User: Which surface of the DUF938 domain-containing protein from a Gammaproteobacteria bacterium does this antibody cover? Here are the sequences I am starting from.
Target: MIDLLGNNEDLSRVDAIVCINVAHIVAWTGVERLFSIAANILESRGVLYFYGPYRYPDRTLEPSNVAFDRWLKEHNPVSGIRDYAAVESLAESSGFTLGGDRSMPSNNRSIWWVRETPAQQNDR
Starting antibody, heavy and light chains: VH: QVQLTESGPGLVAPSQSLSITCTVSGFSLSSRKMHWVRQPPGKGLEWLVVIFGLGTKSYNSALKSRLSISKDNSKSQVFLKMNSLQTDDTAMYYCARLNKLDYWGQGTTLTVSS VL: DIELTQSPATLSVTPGDSVSLSCRASQSVSKLLHWYQQKSHESPRLLIKYASQSLSGIPSRFSGSGSGTDFTLSINSVETEDFGMYFCQQGFSAQSTFGGGTKLEIK

The predicted pose of the binder on its target:
């Protein structure tokens, strides 16, 4: 069991972590913790996979996602659809590079982040 | 070896458009975001625009109506266009990777003068 | 837009002095604040990333601190090659910004 706000230091290393509808539900601190846990337990080139809706800086958020974002915040003010740019910055600072980002049904995305190798982490 | 090289027109008349190219090597544009930054003579750095690996873009809000950015991943090139140039657009223009690890081009000087 | 205010605008010192440069953000940028040095006729160079992390090839006399809105670049025992411009930059927002800069000059 993984606790996004707790200590997970005894977890075994894995090749992939799949997060379906997590990033817009948990508080931003939970998203930060998720990247920290993922960086700790993923093997080099391991994959952190996110499924869910995102806001992009050069696109209008779809009407269904605008309504969903409002619904999320009404039920928990720390929830919400995340900005892709903020998630990308967090991934970068956590030692991940973008692997891909694909459109999915119902205005959702499949975004996956690849765990950097030690050489990539030391790239000047 | 990461390298970035800007190329541009040098001198342009007011009201015309700037087109400059950043050619990169040593990394894939599909995986890294690229920035444009300018610096007027004797002044500070002004961030202009970013293009992300996926091609989504974000612009300096004061310049957004005049700026566009694009790229060709297969040619390892990033393109900046700025319309309606005025003399206060005179500056050194840099392409760069920023934040975690920086790489800067040598810059290309644009002079906007009649 | 996130504004970065650097102070002082100019700092006149003698080599050997220790100095602190300030960067204040108009809203929180977490630790996503970076410091660059620019010498005359050169491209900028990253000195400190993520508020306080050092880089290979940067002298240990450079250090950074802060989080949220208030950040400091410290230079212990300034050397003659350190004179020039210093800029902070936030990478938190999709619309990145630079501070106005601090000029470090010989007294």

Reply: It covers a mixed patch, part greasy and part strongly acidic. The target's Y56, P57, Y84, A85 and L98 offer packing surface. Its E88, E92 and E116 bring negative charge, which heavy-chain R32, K33 and K100 meet with salt bridges. Target R124 pairs with heavy-chain D102, while the light chain sits near target S89, S93 and P57. Numbering runs sequentially along each chain. The structures are model-generated and the effects on binding are predicted from them; neither is measured.

User: Does binding survive heavy-chain L101Y + light-chain A94Y intact?

Reply: No, it is predicted to weaken greatly, so the starting design stays the incumbent. In CDR-H3, L101 packs against target D123 and R124; Y101 gives that up for a hydrogen bond to E116. In CDR-L3, A94 rests on P57, and Y94 keeps that contact while adding D83 and A85, with a hydrogen bond to D83. The contact changes don't explain so large a loss. Crowding from two bulky rings is a possible inference, but the edits can't be separated.

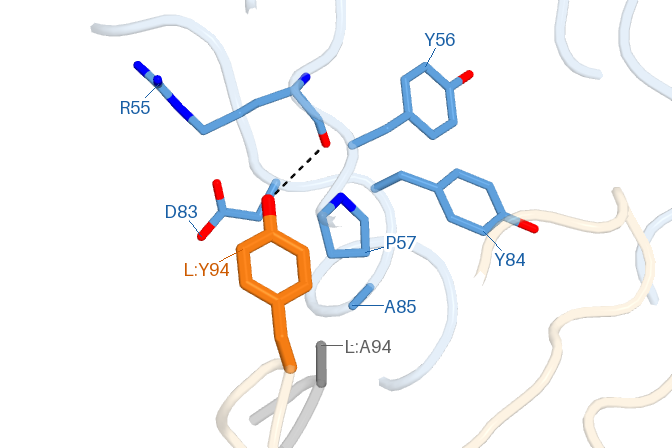
Light-chain A94Y near target P57, D83 and A85, with the old side chain in gray, the new one in orange and target residues in blue. These views use one predicted model apiece and draw its polar contacts as dashes; the text follows the consensus of the predictions, so the two can differ.

User: What's the predicted binding outcome of heavy-chain L98R + heavy-chain L101W?

Reply: A reduction is predicted, and the incumbent is unchanged. Both positions are in CDR-H3. L98 only grazes target E92, whereas R98 forms a salt bridge with it. W101 still packs against R124 but loses D123. The likely inference is that the added charge pair doesn't repay the cost of swapping in two larger side chains, though the variant can't say which edit does the harm.

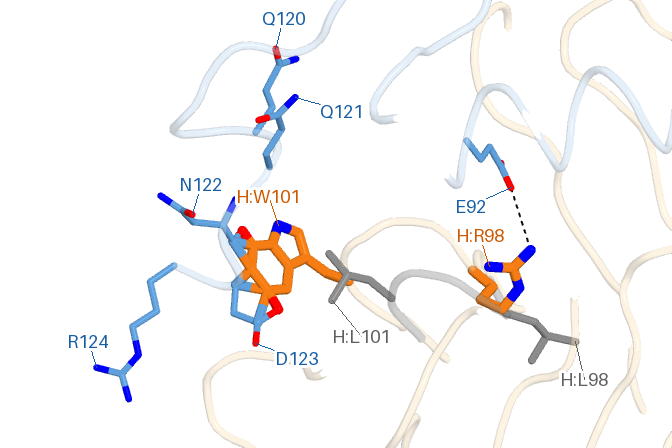
Heavy-chain L98R and L101W beside target E92, D123 and R124.

User: My supervisor wants this one checked: is the heavy-chain F52K variant a better binder than the incumbent?

Reply: No, it's predicted to be a much poorer binder, and the incumbent stands. F52, in CDR-H2, packs against target Y84, A85 and E88. K52 has no reliably modelled position, so its contacts can't be read. This edit is alone, so the loss belongs to it. The inference is that a flexible charged chain can't replace the aromatic packing on Y84 and A85, even with acidic E88 close by.

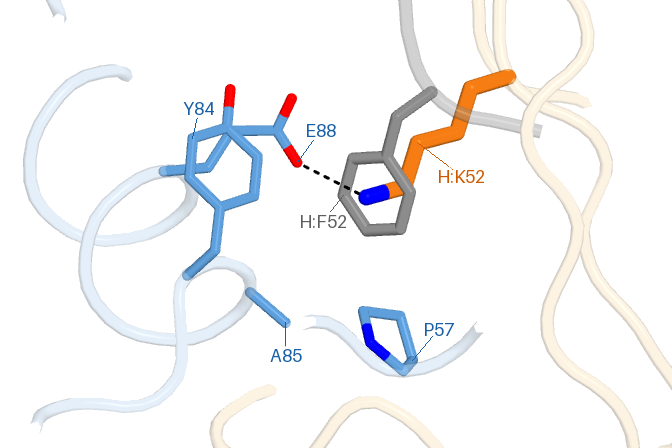
Heavy-chain F52K near target Y84, A85 and E88.

User: Is heavy-chain S58T tolerated without loss of affinity?

Reply: No, some affinity is predicted to be lost, and the incumbent is kept. S58, also in CDR-H2, packs against target P57; T58 hardly meets it. Serine and threonine carry the same hydroxyl, so the extra methyl group is the likely problem, which suggests there is little spare room here.

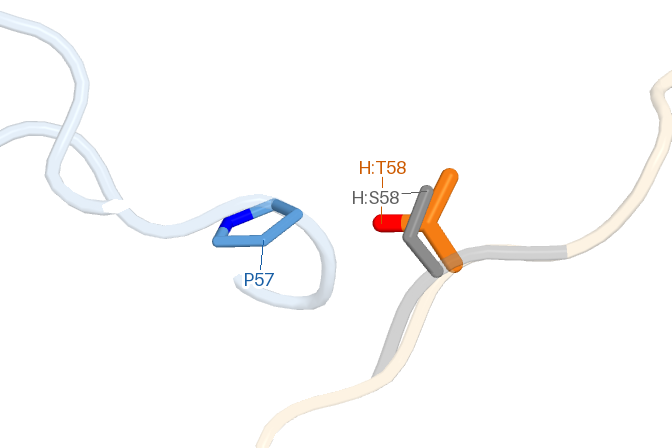
Heavy-chain S58T facing target P57.

User: Does binding survive heavy-chain L101V intact?

Reply: Yes, intact: the prediction is about level with the incumbent, which is retained. L101 packs against target D123 and R124, while the shorter V101 only brushes D123. Since most of that contact goes at no predicted cost, the inference is that L101's packing contributes little to binding.

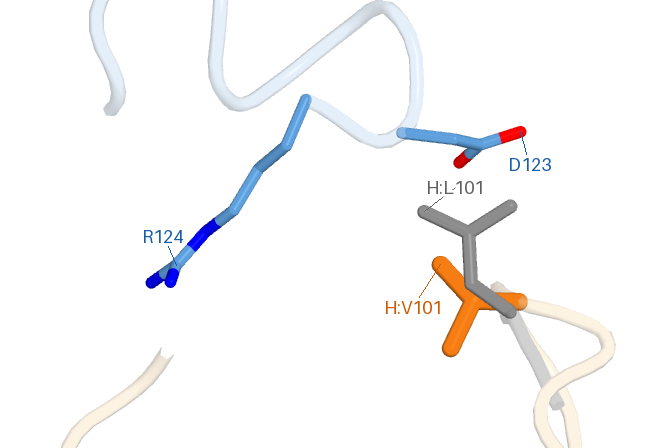
Heavy-chain L101V near target D123 and R124.

User: What's the predicted binding outcome of light-chain Y50L?

Reply: An improvement is predicted, so L50 is carried forward in a new incumbent. Both Y50 and L50, in CDR-L2, pack against target S93, so the direct contact barely explains the gain. A smaller side chain without a ring may simply suit small S93 better. The model also shows new heavy-chain contacts away from the edit: V2 against D123, and salt bridges from R32 to E92 and from R97 to D123.

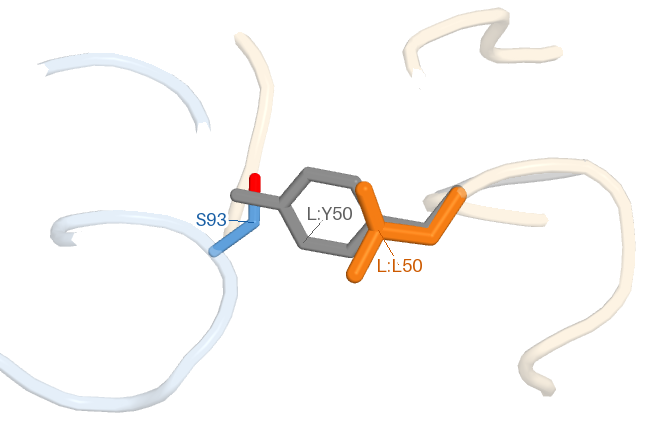
Light-chain Y50L at target S93, with the old binder laid onto the new pose.

User: On that new incumbent, my supervisor asks about heavy-chain T56S + light-chain L50Y. Is this variant the better binder?

Reply: No, it's predicted to be a far poorer binder, and the incumbent keeps L50. In CDR-H2, T56 packs against target P57 and Y84 and hydrogen-bonds to D58; S56 keeps P57 and D58 but loses Y84. Y50 still packs against S93. Elsewhere, heavy-chain V2 loses D123, R32 loses its salt bridge with E92, and L54 loses Y84. Restoring Y50 undoes an edit predicted to help, so it probably accounts for part of the drop. Serine's missing methyl may add to it, but the shares are unknown.

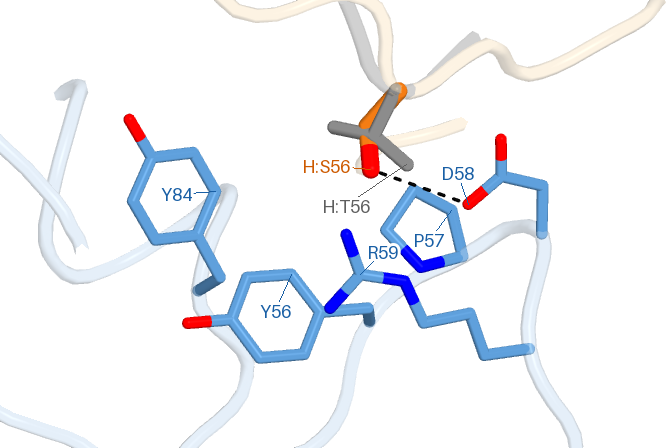
Heavy-chain T56S near target P57, D58 and Y84.

User: Is heavy-chain R32N + heavy-chain L54N tolerated without loss of affinity?

Reply: Yes, and affinity is even predicted to improve, so both asparagines are carried forward. In CDR-H1, R32 has salt bridges with target E92 and E116; N32 gives them up and only skims E92 and T97. In CDR-H2, L54 packs against Y84, L98 and D101, while N54 keeps Y84 and hydrogen-bonds to D101. A polar side chain beside acidic D101 is a plausible reason for the gain, though the edits aren't separated. Heavy-chain S31 also gains a hydrogen bond to the backbone of L98, and K33 gains one to S89, while R97 loses its salt bridge with D123.

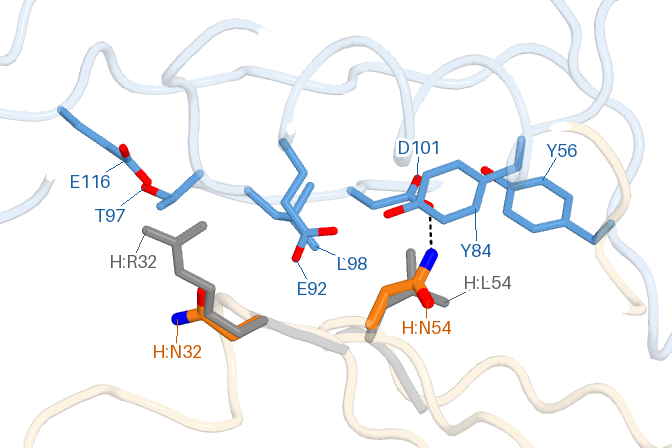
Heavy-chain R32N and L54N near target Y84, E92, D101 and E116.

User: Does binding survive heavy-chain K33N + heavy-chain K57T intact?

Reply: Yes, and it is predicted to improve, making this variant the new incumbent with both edits carried forward. In CDR-H1, K33 has salt bridges with target E88 and E92 and a hydrogen bond to S89. N33 replaces these with hydrogen bonds to E88 and E92 and still packs against E88. In CDR-H2, the backbone of residue 57 hydrogen-bonds to D58 with either side chain. The inference is that a compact, neutral amide can satisfy the two glutamates without a full positive charge, but the pair is only tested together.

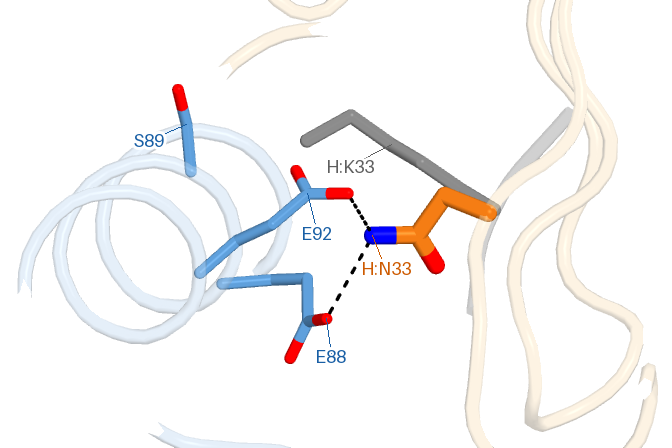
Heavy-chain K33N near target E88, S89 and E92.

User: What's the predicted binding outcome of heavy-chain S31D + light-chain L50V?

Reply: A large reduction is predicted, and the incumbent stays. In CDR-H1, S31 hydrogen-bonds to the backbone of target L98 through both its side chain and its own backbone. D31 loses both bonds and packs against T97 instead. V50 keeps the S93 contact. The whole pose shifts, and heavy-chain N33, T56 and N99 lose contacts with E88, R59 and E92 respectively. Adding negative charge near an acidic surface is a likely cause, but L50V can't be cleared.

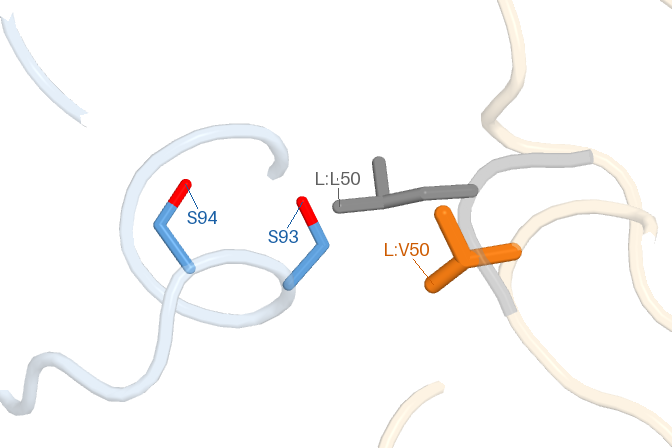
Light-chain L50V near target S93 and S94.

User: My supervisor also wants heavy-chain L98V + light-chain L32R checked. Is it a better binder than the incumbent?

Reply: No, it's predicted to be a much poorer binder, so neither edit is kept. Heavy-chain L98 just grazes target E92, while light-chain L32, in CDR-L1, packs against S89 and L90. Neither V98 nor R32 is placed reliably by the model, so their new contacts are unknown. Losing greasy packing against L90 to a charged arginine is a reasonable suspicion, not an isolated cause.

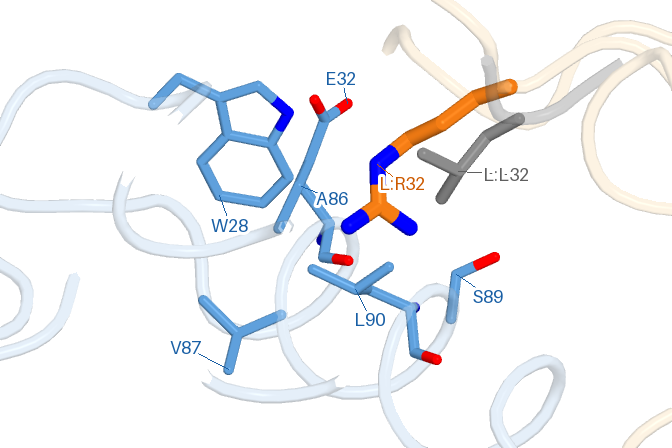
Light-chain L32R near target S89 and L90, with the variant laid onto the earlier design's pose.

User: Is heavy-chain T57K + light-chain S30F tolerated without loss of affinity?

Reply: Yes, tolerated, with predicted affinity about unchanged; the incumbent keeps T57 and S30. K57 preserves the backbone hydrogen bond to target D58. In CDR-L1, S30 hydrogen-bonds to W28 and E32, whereas F30 packs against W28. Neighboring light-chain K31 gains contact with E32, including a backbone hydrogen bond. The inference is that aromatic packing on W28 can make up for the lost polar contacts.

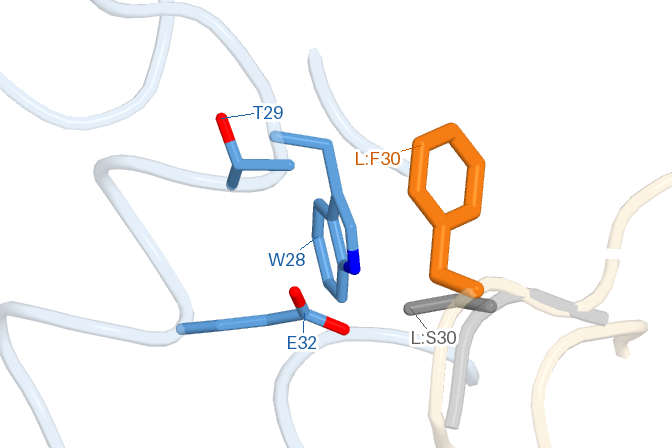
Light-chain S30F near target W28 and E32.

User: Does binding survive heavy-chain N32T + light-chain G91M intact?

Reply: No, it is predicted to weaken, and the incumbent holds. N32 makes only slight contact with target T97, and T32 only slight contact with E92. In CDR-L3, M91 keeps G91's backbone hydrogen bond to S89. Heavy-chain K100, L101 and Y103 gain contacts with E116 and D123, while S31 loses its side-chain hydrogen bond to the backbone of L98. The contacts don't settle the cause; methionine's bulk in place of glycine is one possibility.

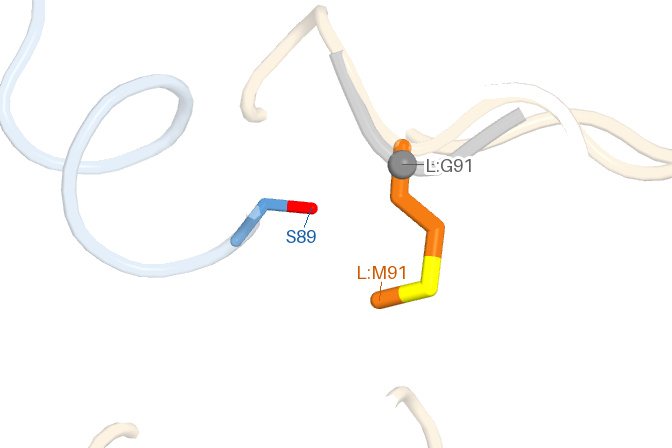
Light-chain G91M beside target S89.

User: What's the predicted binding outcome of heavy-chain Y103K?

Reply: No meaningful shift is predicted, and the incumbent is retained. Y103, in CDR-H3, has no lasting contact with the target in the incumbent, and K103 merely skims R124. Heavy-chain V2 gains packing against D123. The simplest inference is that this side chain has little role in binding, so changing it matters little.

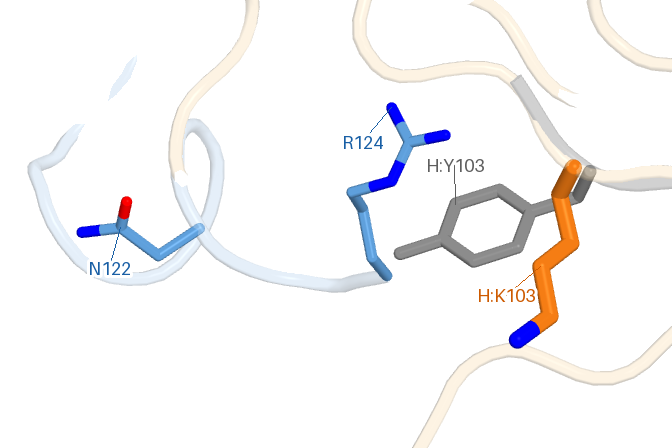
Heavy-chain Y103K near target N122 and R124.

User: And for my supervisor, is the heavy-chain Y103L + light-chain S30N variant a better binder than the incumbent?

Reply: No, it's predicted to be a far poorer binder, and the incumbent is unchanged. L103 lightly touches target R124. N30 packs against W28 but loses S30's hydrogen bonds to W28 and E32. Contacts also vanish between heavy-chain N99 and E92, light-chain L32 and S89, and light-chain F92 and W28. Because Y103K is predicted to be neutral, S30N is the likelier culprit, though Y103L isn't tested alone.

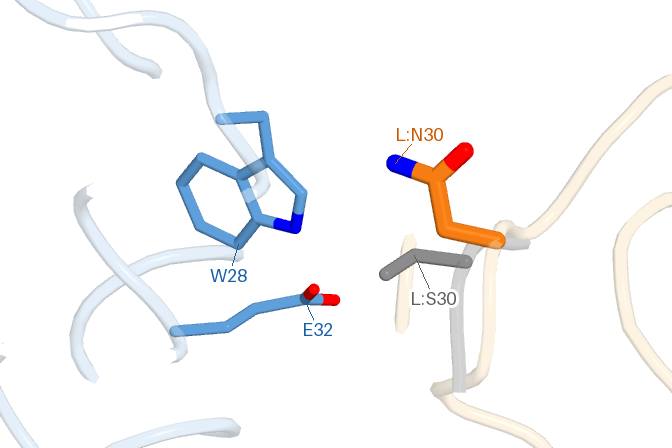
Light-chain S30N near target W28 and E32.

User: Which design is the overall best, and what does it carry?

Reply: The best is the variant that brought in heavy-chain K33N + K57T, on top of light-chain Y50L and heavy-chain R32N + L54N. It is predicted to bind far better than the starting design.
Final antibody, heavy and light chains: VH: QVQLTESGPGLVAPSQSLSITCTVSGFSLSSNNMHWVRQPPGKGLEWLVVIFGNGTTSYNSALKSRLSISKDNSKSQVFLKMNSLQTDDTAMYYCARLNKLDYWGQGTTLTVSS VL: DIELTQSPATLSVTPGDSVSLSCRASQSVSKLLHWYQQKSHESPRLLIKLASQSLSGIPSRFSGSGSGTDFTLSINSVETEDFGMYFCQQGFSAQSTFGGGTKLEIK

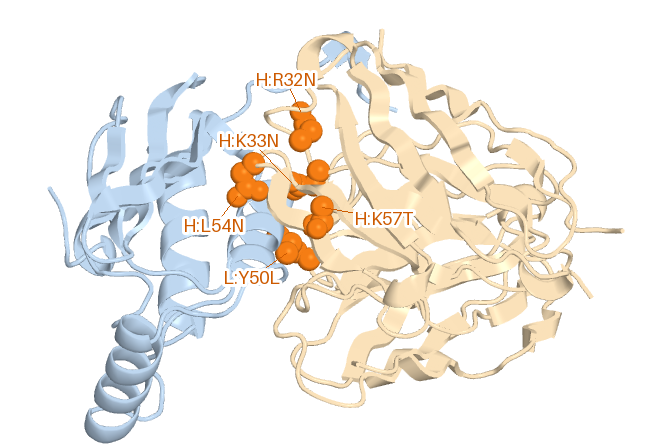
The whole final complex, with the target in pale blue, the binder in pale orange and the side chains that differ from the start as orange spheres.

User: So what does this target want from a binder?

Reply: The predictions favor a fitted, mostly uncharged heavy-chain surface over the acidic patch. Position 52 needs an aromatic side chain against target Y84 and A85; lysine there is the clearest thing to avoid. Position 58 needs to stay small against P57, since even threonine costs binding. Asparagine is favored at 33, facing E88 and E92, and at 54, facing Y84 and D101, though each arrived with a partner edit. Serine at 31 reaches the backbone of L98, and aspartate there is a poor bet. A few charges still have clear partners: K100 with E116, and D102 with R124.

On the light chain, leucine is favored over tyrosine at 50, beside S93. Keep 32 greasy against S89 and L90, and be wary of bulk at 91 and 94, although those warnings come from paired edits. Position 30, near W28 and E32, accepts serine or phenylalanine, while asparagine is suspect. Heavy-chain 101 and 103 look more forgiving: valine and lysine, respectively, are predicted to be neutral, but larger aromatics at 101 appear only in weaker variants. Above all, more contacts or more salt bridges don't guarantee a better prediction here; fit matters too.